Researcher: The target is an acetyltransferase family protein from Bacteroides, possibly a single domain of it: MLVEATLDHFESFYVLKCERTNIEWTGFSQAPSKDHFYKWYIKQLRSTKRNIYFFLIDNNLAGYCYLDTIDEYTVEIAYGISELYSGKGKGTELIAAIIDVLGKRGVRSVVAWVSEANIGSSKILLKNGFIKKSQSEYRQLPLIRNAALFYLWQREI

The starting minibinder is: GKKLLFFRVPDFGMTEKSVKEKQEELYRFFLKEFNAKEEDLRLVRIEKEPFREYYTFVFIFEIEQ

Structure prediction before any mutation:
Amino acid sequence: MLVEATLDHFESFYVLKCERTNIEWTGFSQAPSKDHFYKWYIKQLRSTKRNIYFFLIDNNLAGYCYLDTIDEYTVEIAYGISELYSGKGKGTELIAAIIDVLGKRGVRSVVAWVSEANIGSSKILLKNGFIKKSQSEYRQLPLIRNAALFYLWQREI
Amino acid sequence: GKKLLFFRVPDFGMTEKSVKEKQEELYRFFLKEFNAKEEDLRLVRIEKEPFREYYTFVFIFEIEQ
Repeated sequence: MLVEATLDHFESFYVLKCERTNIEWTGFSQAPSKDHFYKWYIKQLRSTKRNIYFFLIDNNLAGYCYLDTIDEYTVEIAYGISELYSGKGKGTELIAAIIDVLGKRGVRSVVAWVSEANIGSSKILLKNGFIKKSQSEYRQLPLIRNAALFYLWQREI
Repeated sequence: GKKLLFFRVPDFGMTEKSVKEKQEELYRFFLKEFNAKEEDLRLVRIEKEPFREYYTFVFIFEIEQ
């Protein structure tokens, strides 16, 4: 079940962000400080550009998705699934539900930037009808010096 | 043919000096990554733009292939 983020979700979301798998894919060498994450989360809840949805399974926070408005018809997404629900098709379910939400909002194009090394995310997007585009860029992740190659993925709705 | 290469770096307080040092580092990175000659790779521009909750510098190079 998708729900919009509220302040009440902070503790569960922080636990997810501290999972080892999440830390590895974001490029941080360690978990975020809880105080810094709280301040950041409050800013996200107030944002006019970003919406946050949570994917709940049996009232447990199983995943999240950021919806960043790029323009009137285009949204960029970034998402994650808890380790406890990984490998069970839940990421595919999350993105399918997000596509339904975006379609009802009149969004025509959904984009995501995915590291070429992130096979799990690539599979989730493929199963949801995204197409890998030729657009790419190298990124230095915030706390590591490794260059990572990211490709743009796009789905029209 | 000519191709643009993009490299995004977080701006966590970079100075003009550190931006120039990063430019040189990325130039050498692309020379190695594409096994390119110096004559075939040039910096086109550096853009500072918002990215999520912070700013980034986007270094844009052009490579002749």

Modeller: Every structure and binding outcome we discuss is computed rather than measured.

Researcher: What does T15S/F29E do to the binder?

Modeller: Predicted binding is much weaker, and the binder has no reliable placement. Its loop residue T15 makes no lasting target contact, but F29, in helix 1, lies against target Y138 and A147. Putting a charge on that hydrophobic patch is the likelier cause, though the paired substitutions cannot be separated. The starting design remains the template.

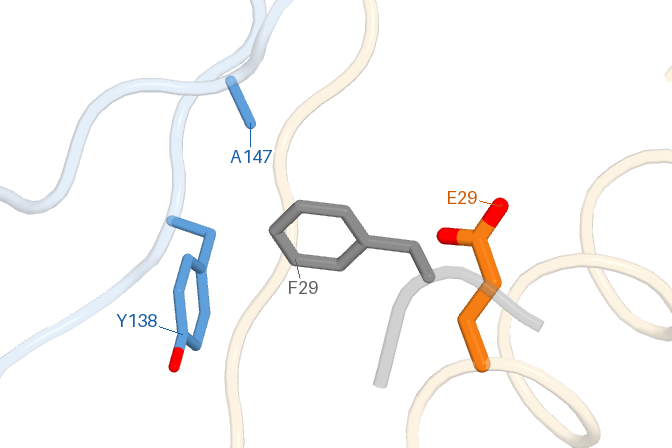
F29E beside target Y138 and A147, with the old side chain gray, the new one orange and target residues blue. Only one of the repeated predictions is pictured each time, with dashes for its possible hydrogen bonds; a bond that most other predictions lack is treated as absent in the text.

Researcher: How about L43I, in binder strand 2?

Modeller: Computed binding is essentially unchanged. Neither of these similar hydrophobic side chains engages the target, and leucine stays.

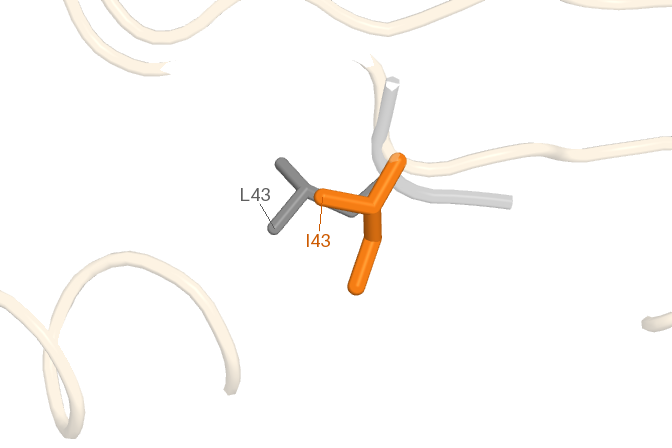
L43I, with no target residue near enough to draw.

Researcher: And F7L/F30M?

Modeller: Computed binding goes down, and the pose becomes uncertain. In the template, binder F7 in strand 1 rests against target Y138, R139, Q140 and A147, while F30 in helix 1 also meets Y138. Both substitutions stay hydrophobic but remove a ring, suggesting that flat aromatic surfaces matter around Y138. Either could be responsible, and neither is kept.

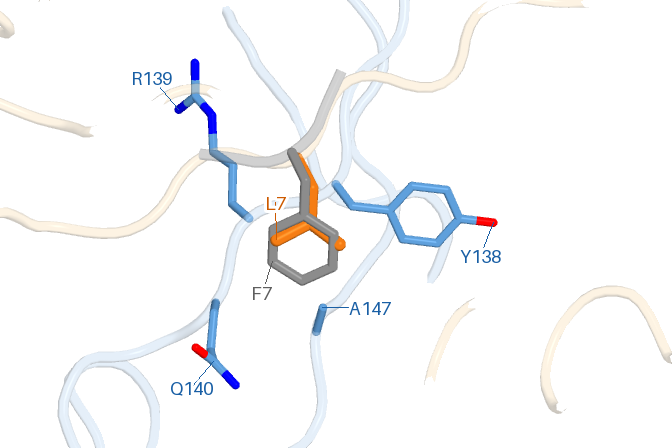
F7L with target Y138, R139, Q140 and A147.

Researcher: What happens with F30V/E33M?

Modeller: Predicted binding is far weaker, with no dependable pose. Both helix positions originally address target Y138, F30 by packing and E33 through a hydrogen bond. Valine offers less surface and methionine cannot replace a carboxylate, so either or both may hurt. The pair is dropped.

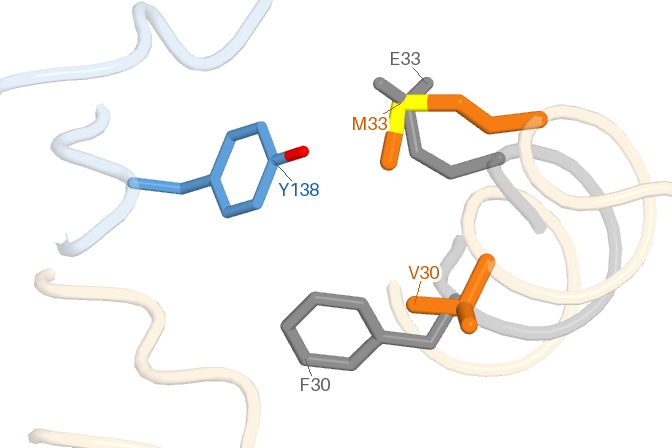
F30V/E33M next to target Y138.

Researcher: What about F7Y?

Modeller: Predicted binding stays about level. Tyrosine keeps the contacts with target Y138, Q140 and A147, though not R139. The retained ring seems sufficient, but the hydroxyl brings no evident benefit, so F7 stays.

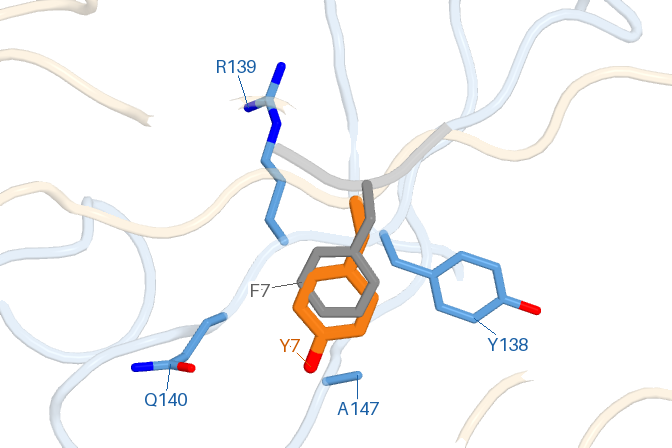
F7Y with target Y138, R139, Q140 and A147.

Researcher: How does T56S, in binder strand 3, fare?

Modeller: Computed binding goes up, and this becomes the template. Neither side chain has a steady contact with the target. Elsewhere, binder R8 now lies against target E137, while binder E33 loses its hydrogen bond to Y138. Removing a methyl group may subtly adjust the sheet, but the contacts give no clear explanation.

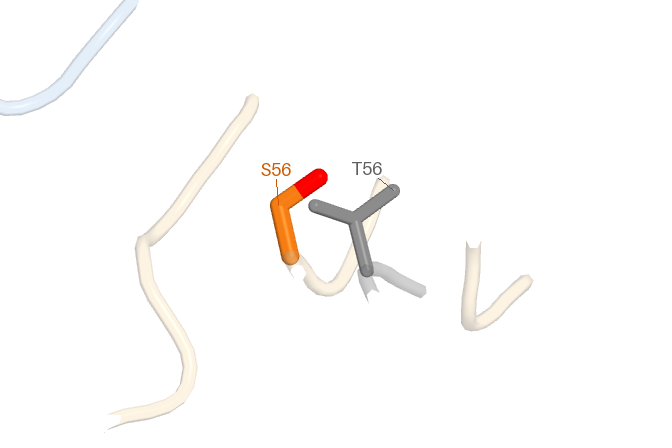
T56S, with no target residue in drawing range.

Researcher: And L43I on this template?

Modeller: There is no appreciable change in predicted binding. The position still sits outside the interface, and leucine is retained.

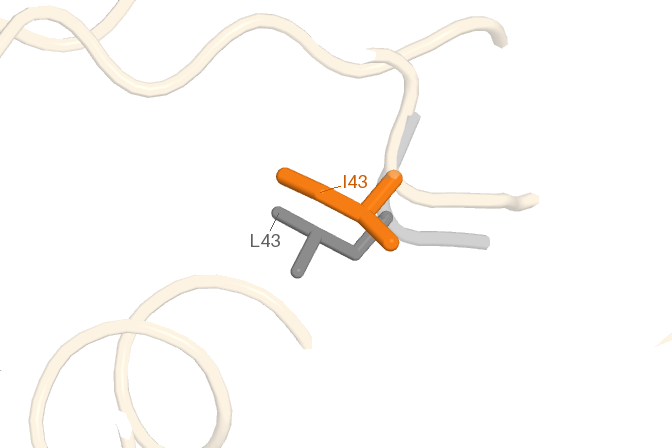
L43I, without any target residue close enough to show.

Researcher: What does E53D do?

Modeller: Computed binding holds roughly steady. In the template, this binder loop glutamate forms a salt bridge with target K17, leans on W40 and hydrogen-bonds to Y66. The shorter aspartate gives those up and hydrogen-bonds to target Q44 instead. The new bond or the preserved negative charge may compensate. E53 stays.

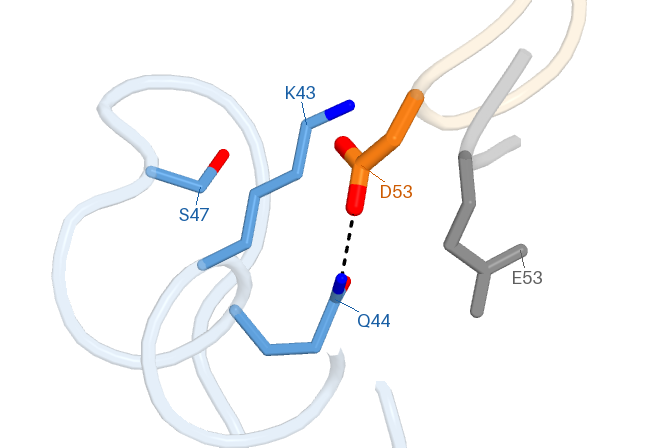
E53D near target K43, Q44 and S47, with the old binder laid onto the new pose.

Researcher: What comes of E49K, in binder strand 2?

Modeller: Predicted binding is stronger, so K49 joins the template. Neither residue engages the target directly. However, binder P10 and F12 now meet target G27, and the bond from binder E33 to Y138 returns. The charge reversal may act indirectly on how the binder sits.

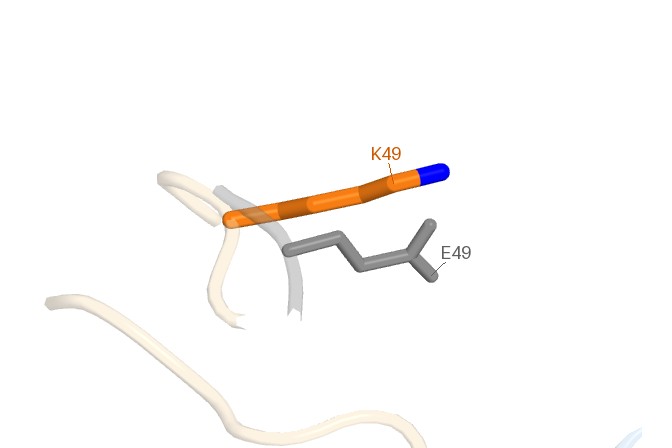
E49K, with no target residue near enough to appear.

Researcher: How about F29Y?

Modeller: Computed binding goes down. The ring still lies against target Y138 and A147, but binder E33 loses its hydrogen bond to Y138, and binder E53 no longer rests against target K17. Together with the step containing F29E, this suggests that polar groups suit position 29 poorly. Phenylalanine stays.

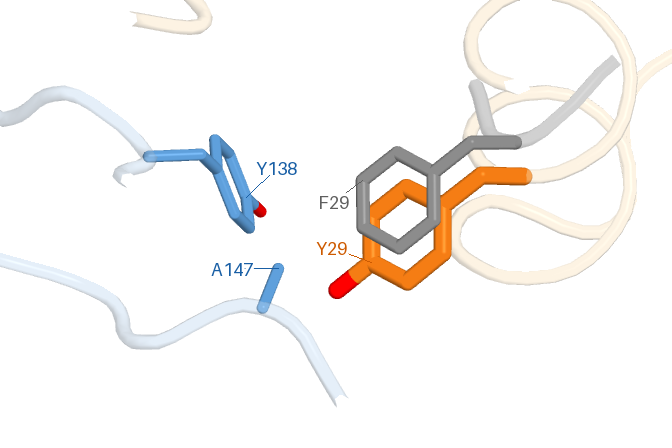
F29Y beside target Y138 and A147.

Researcher: And L43I now that K49 is present?

Modeller: Predicted binding is again much the same, with neither side chain reaching the target. The template is unchanged.

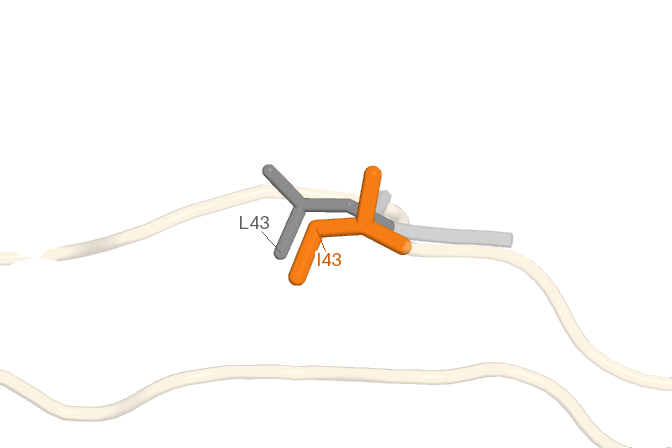
L43I, with no target residue nearby to draw.

Researcher: What is the effect of K22Y, in binder helix 1?

Modeller: It makes predicted binding weaker. Lysine hydrogen-bonds to target Q140, whereas tyrosine only grazes it. Contacts also disappear between binder E53 and target K17, and between binder Y54 and target T26. A flexible chain ending in an amine probably reaches the glutamine more easily than a rigid ring, so K22 stays.

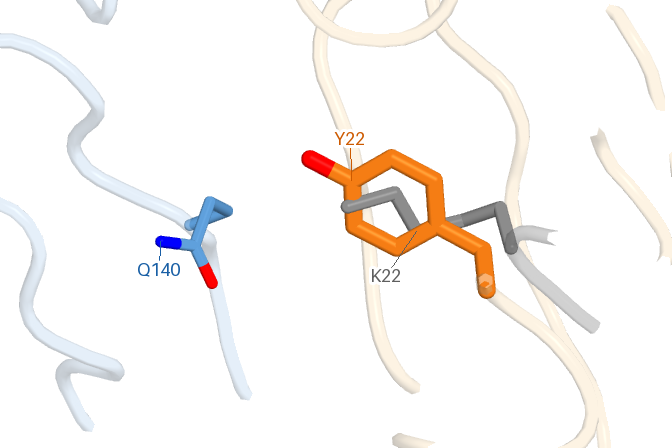
K22Y next to target Q140.

Researcher: And E33D?

Modeller: Computed binding goes down. Binder E33 both hydrogen-bonds to target Y138 and lies against it, while aspartate keeps only the bond. Since the charge is the same, glutamate's extra methylene seems useful for reach and packing. We keep E33.

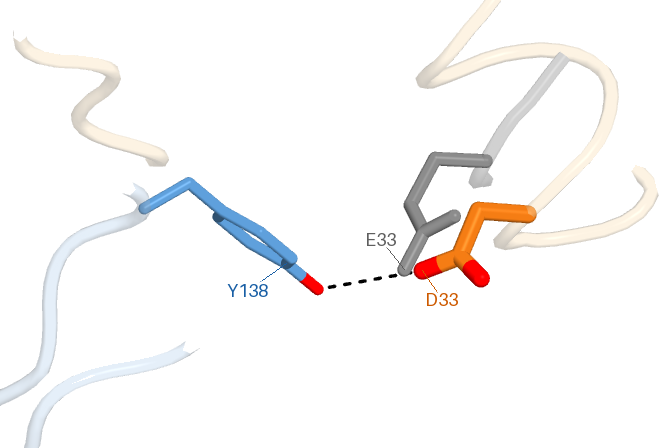
E33D beside target Y138.

Researcher: What does E53K give?

Modeller: Weaker predicted binding. In this template, binder E53 nestles among target K17, F28, W40 and Y66, with its salt bridge to K17 and hydrogen bond to Y66. Lysine loses all of that and merely brushes target Q44. Binder P10 and F12 also leave target G27, and F12 leaves F28. A positive charge plausibly fits badly near K17, and the substitution is discarded.

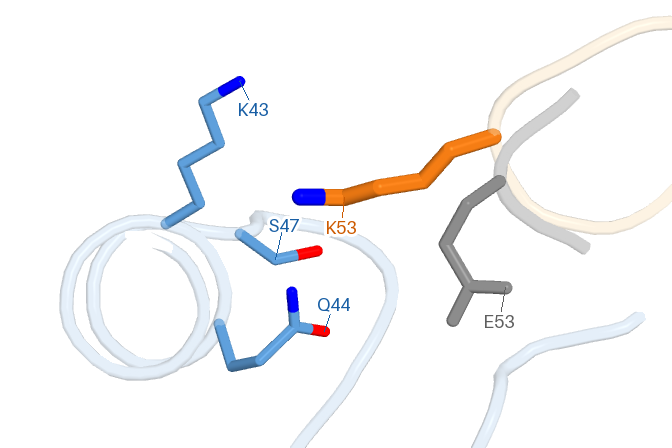
E53K near target K43, Q44 and S47, with the old binder superimposed on the new pose.

Researcher: How does E53L compare with the template?

Modeller: Computed binding goes down, and the pose shifts. Leucine settles against target Q44 instead of in the aromatic site, and binder P10 and F12 lose the same contacts as with lysine. As leucine is uncharged, repulsion cannot be the whole story: losing the carboxylate itself appears costly. E53 remains.

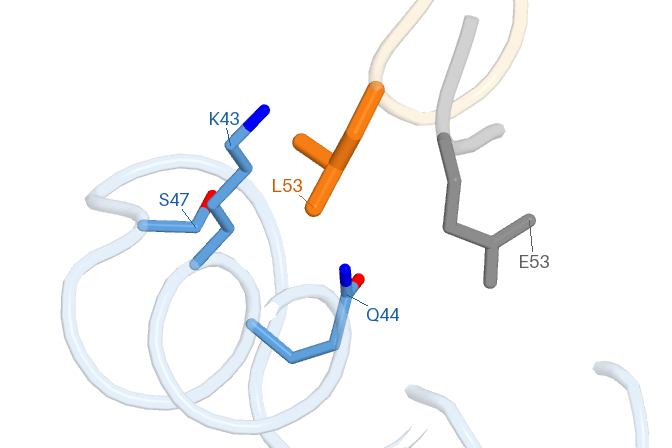
E53L near target K43, Q44 and S47, with the old binder overlaid on the new pose.

Researcher: What about F34Y, in binder helix 1?

Modeller: Predicted binding hardly moves. Phenylalanine only skims target Y138, while tyrosine presses against it and forms a hydrogen bond. Binder E33 loses its own bond to Y138, however, so this looks like an exchange of partners. F34 stays.

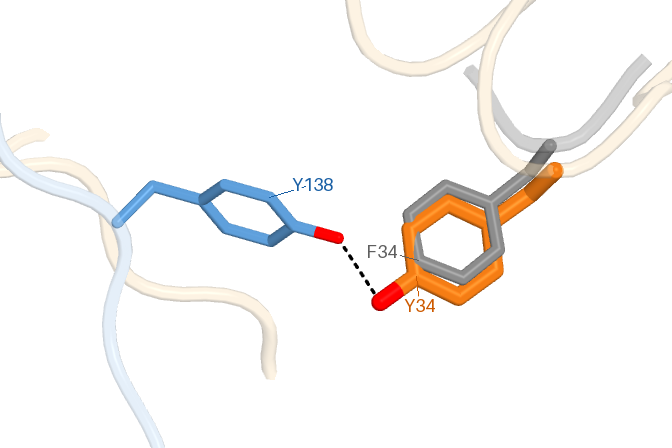
F34Y next to target Y138.

Researcher: And K48H, in binder strand 2?

Modeller: Computed binding goes up, and H48 enters the template. Neither lysine nor histidine makes a persistent target contact, so the contacts do not explain the gain.

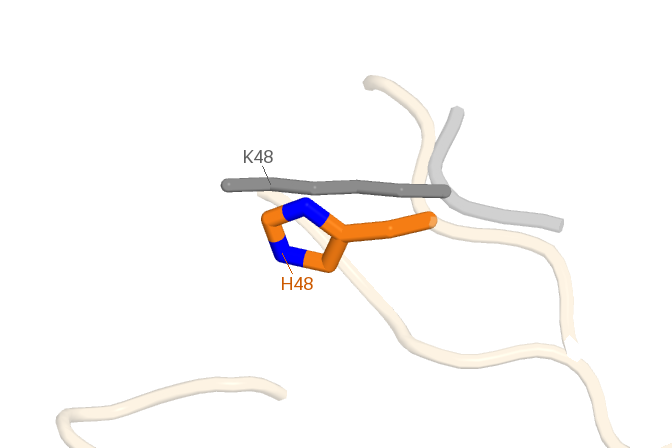
K48H, with no target residue close enough to include.

Researcher: What happens with R8K/F51L?

Modeller: Predicted binding is stronger, and both are carried forward. In binder strand 1, K8 preserves arginine's packing and salt bridge with target E137 and its backbone hydrogen bonds with Y138 and Q140. It also remains near the like-charged R139. In strand 2, L51 lies against R139 as phenylalanine does.

Elsewhere, binder R52 gains contact with target T26 and binder Y54 with G27, while binder F6 loses its packing against E137 and P10 against G27. The smaller side chains may let the region around R52 settle closer, but neither substitution can be credited alone.

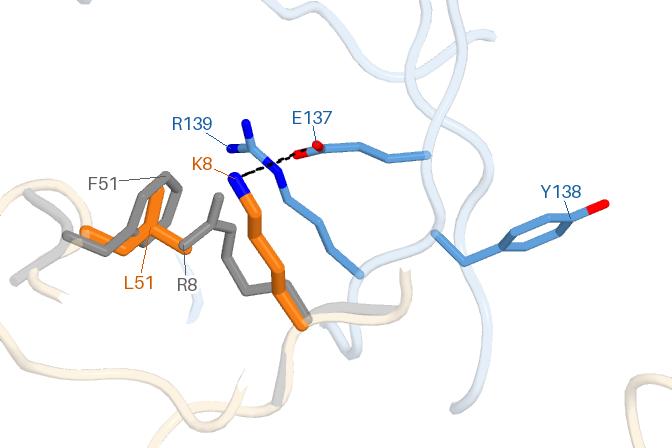
R8K/F51L with target E137, Y138 and R139.

Researcher: What does E53H do?

Modeller: Computed binding goes down sharply. Histidine makes only glancing contact with target W40, losing the salt bridge to K17, the bond to Y66 and the surrounding packing. Binder L51 also leaves target R139 and binder R52 leaves T26. F6 regains contact with target E137 and R52 moves away from the like-charged K17, evidently without compensating. Of the replacements at 53, only aspartate preserves predicted binding, albeit on an earlier template, which points to a need for negative charge. E53 is kept.

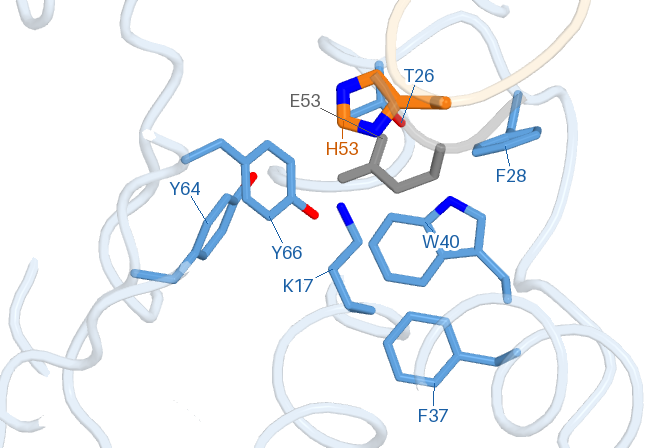
E53H with target K17, T26, F28, F37, W40, Y64 and Y66.

Researcher: Which design is best overall?

Modeller: The one carrying R8K/K48H/E49K/F51L/T56S. Its predicted binding is much stronger than that of the starting design, and its interface is modelled with confidence: GKKLLFFKVPDFGMTEKSVKEKQEELYRFFLKEFNAKEEDLRLVRIEHKPLREYYSFVFIFEIEQ

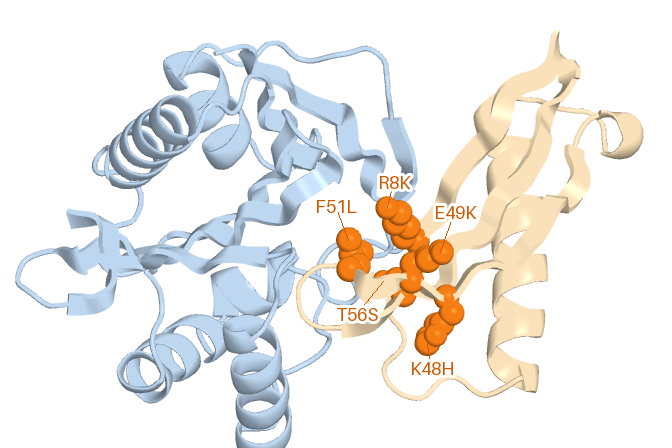
The final complex, with the target pale blue, the binder pale orange and side chains that differ from the start as orange spheres.

Researcher: What does this target want from a binder?

Modeller: The predictions favor a strand that pairs with the target's backbone at Y138 and Q140, here through binder positions 6 and 8, with a positive side chain at 8 facing target E137. Around target Y138, they favor an aromatic ring at binder position 7, phenylalanine at 29, probably a ring at 30, and glutamate's reach at 33. Binder K22 supplies a hydrogen bond to target Q140, and leucine suffices at 51 against R139.

At the other patch, they favor an acid at binder position 53, with glutamate reaching target K17 and Y66 beside F28 and W40. Binder F12, R52 and Y54 cover the target's T26 to F28 stretch, though none is varied here. Away from the interface, H48, K49 and S56 each strengthen predicted binding for reasons that remain uncertain.

The predictions argue against non-acidic residues at 53, polar groups at 29, tyrosine at 22, a shorter acid at 33 and, less certainly, removing the rings that surround target Y138.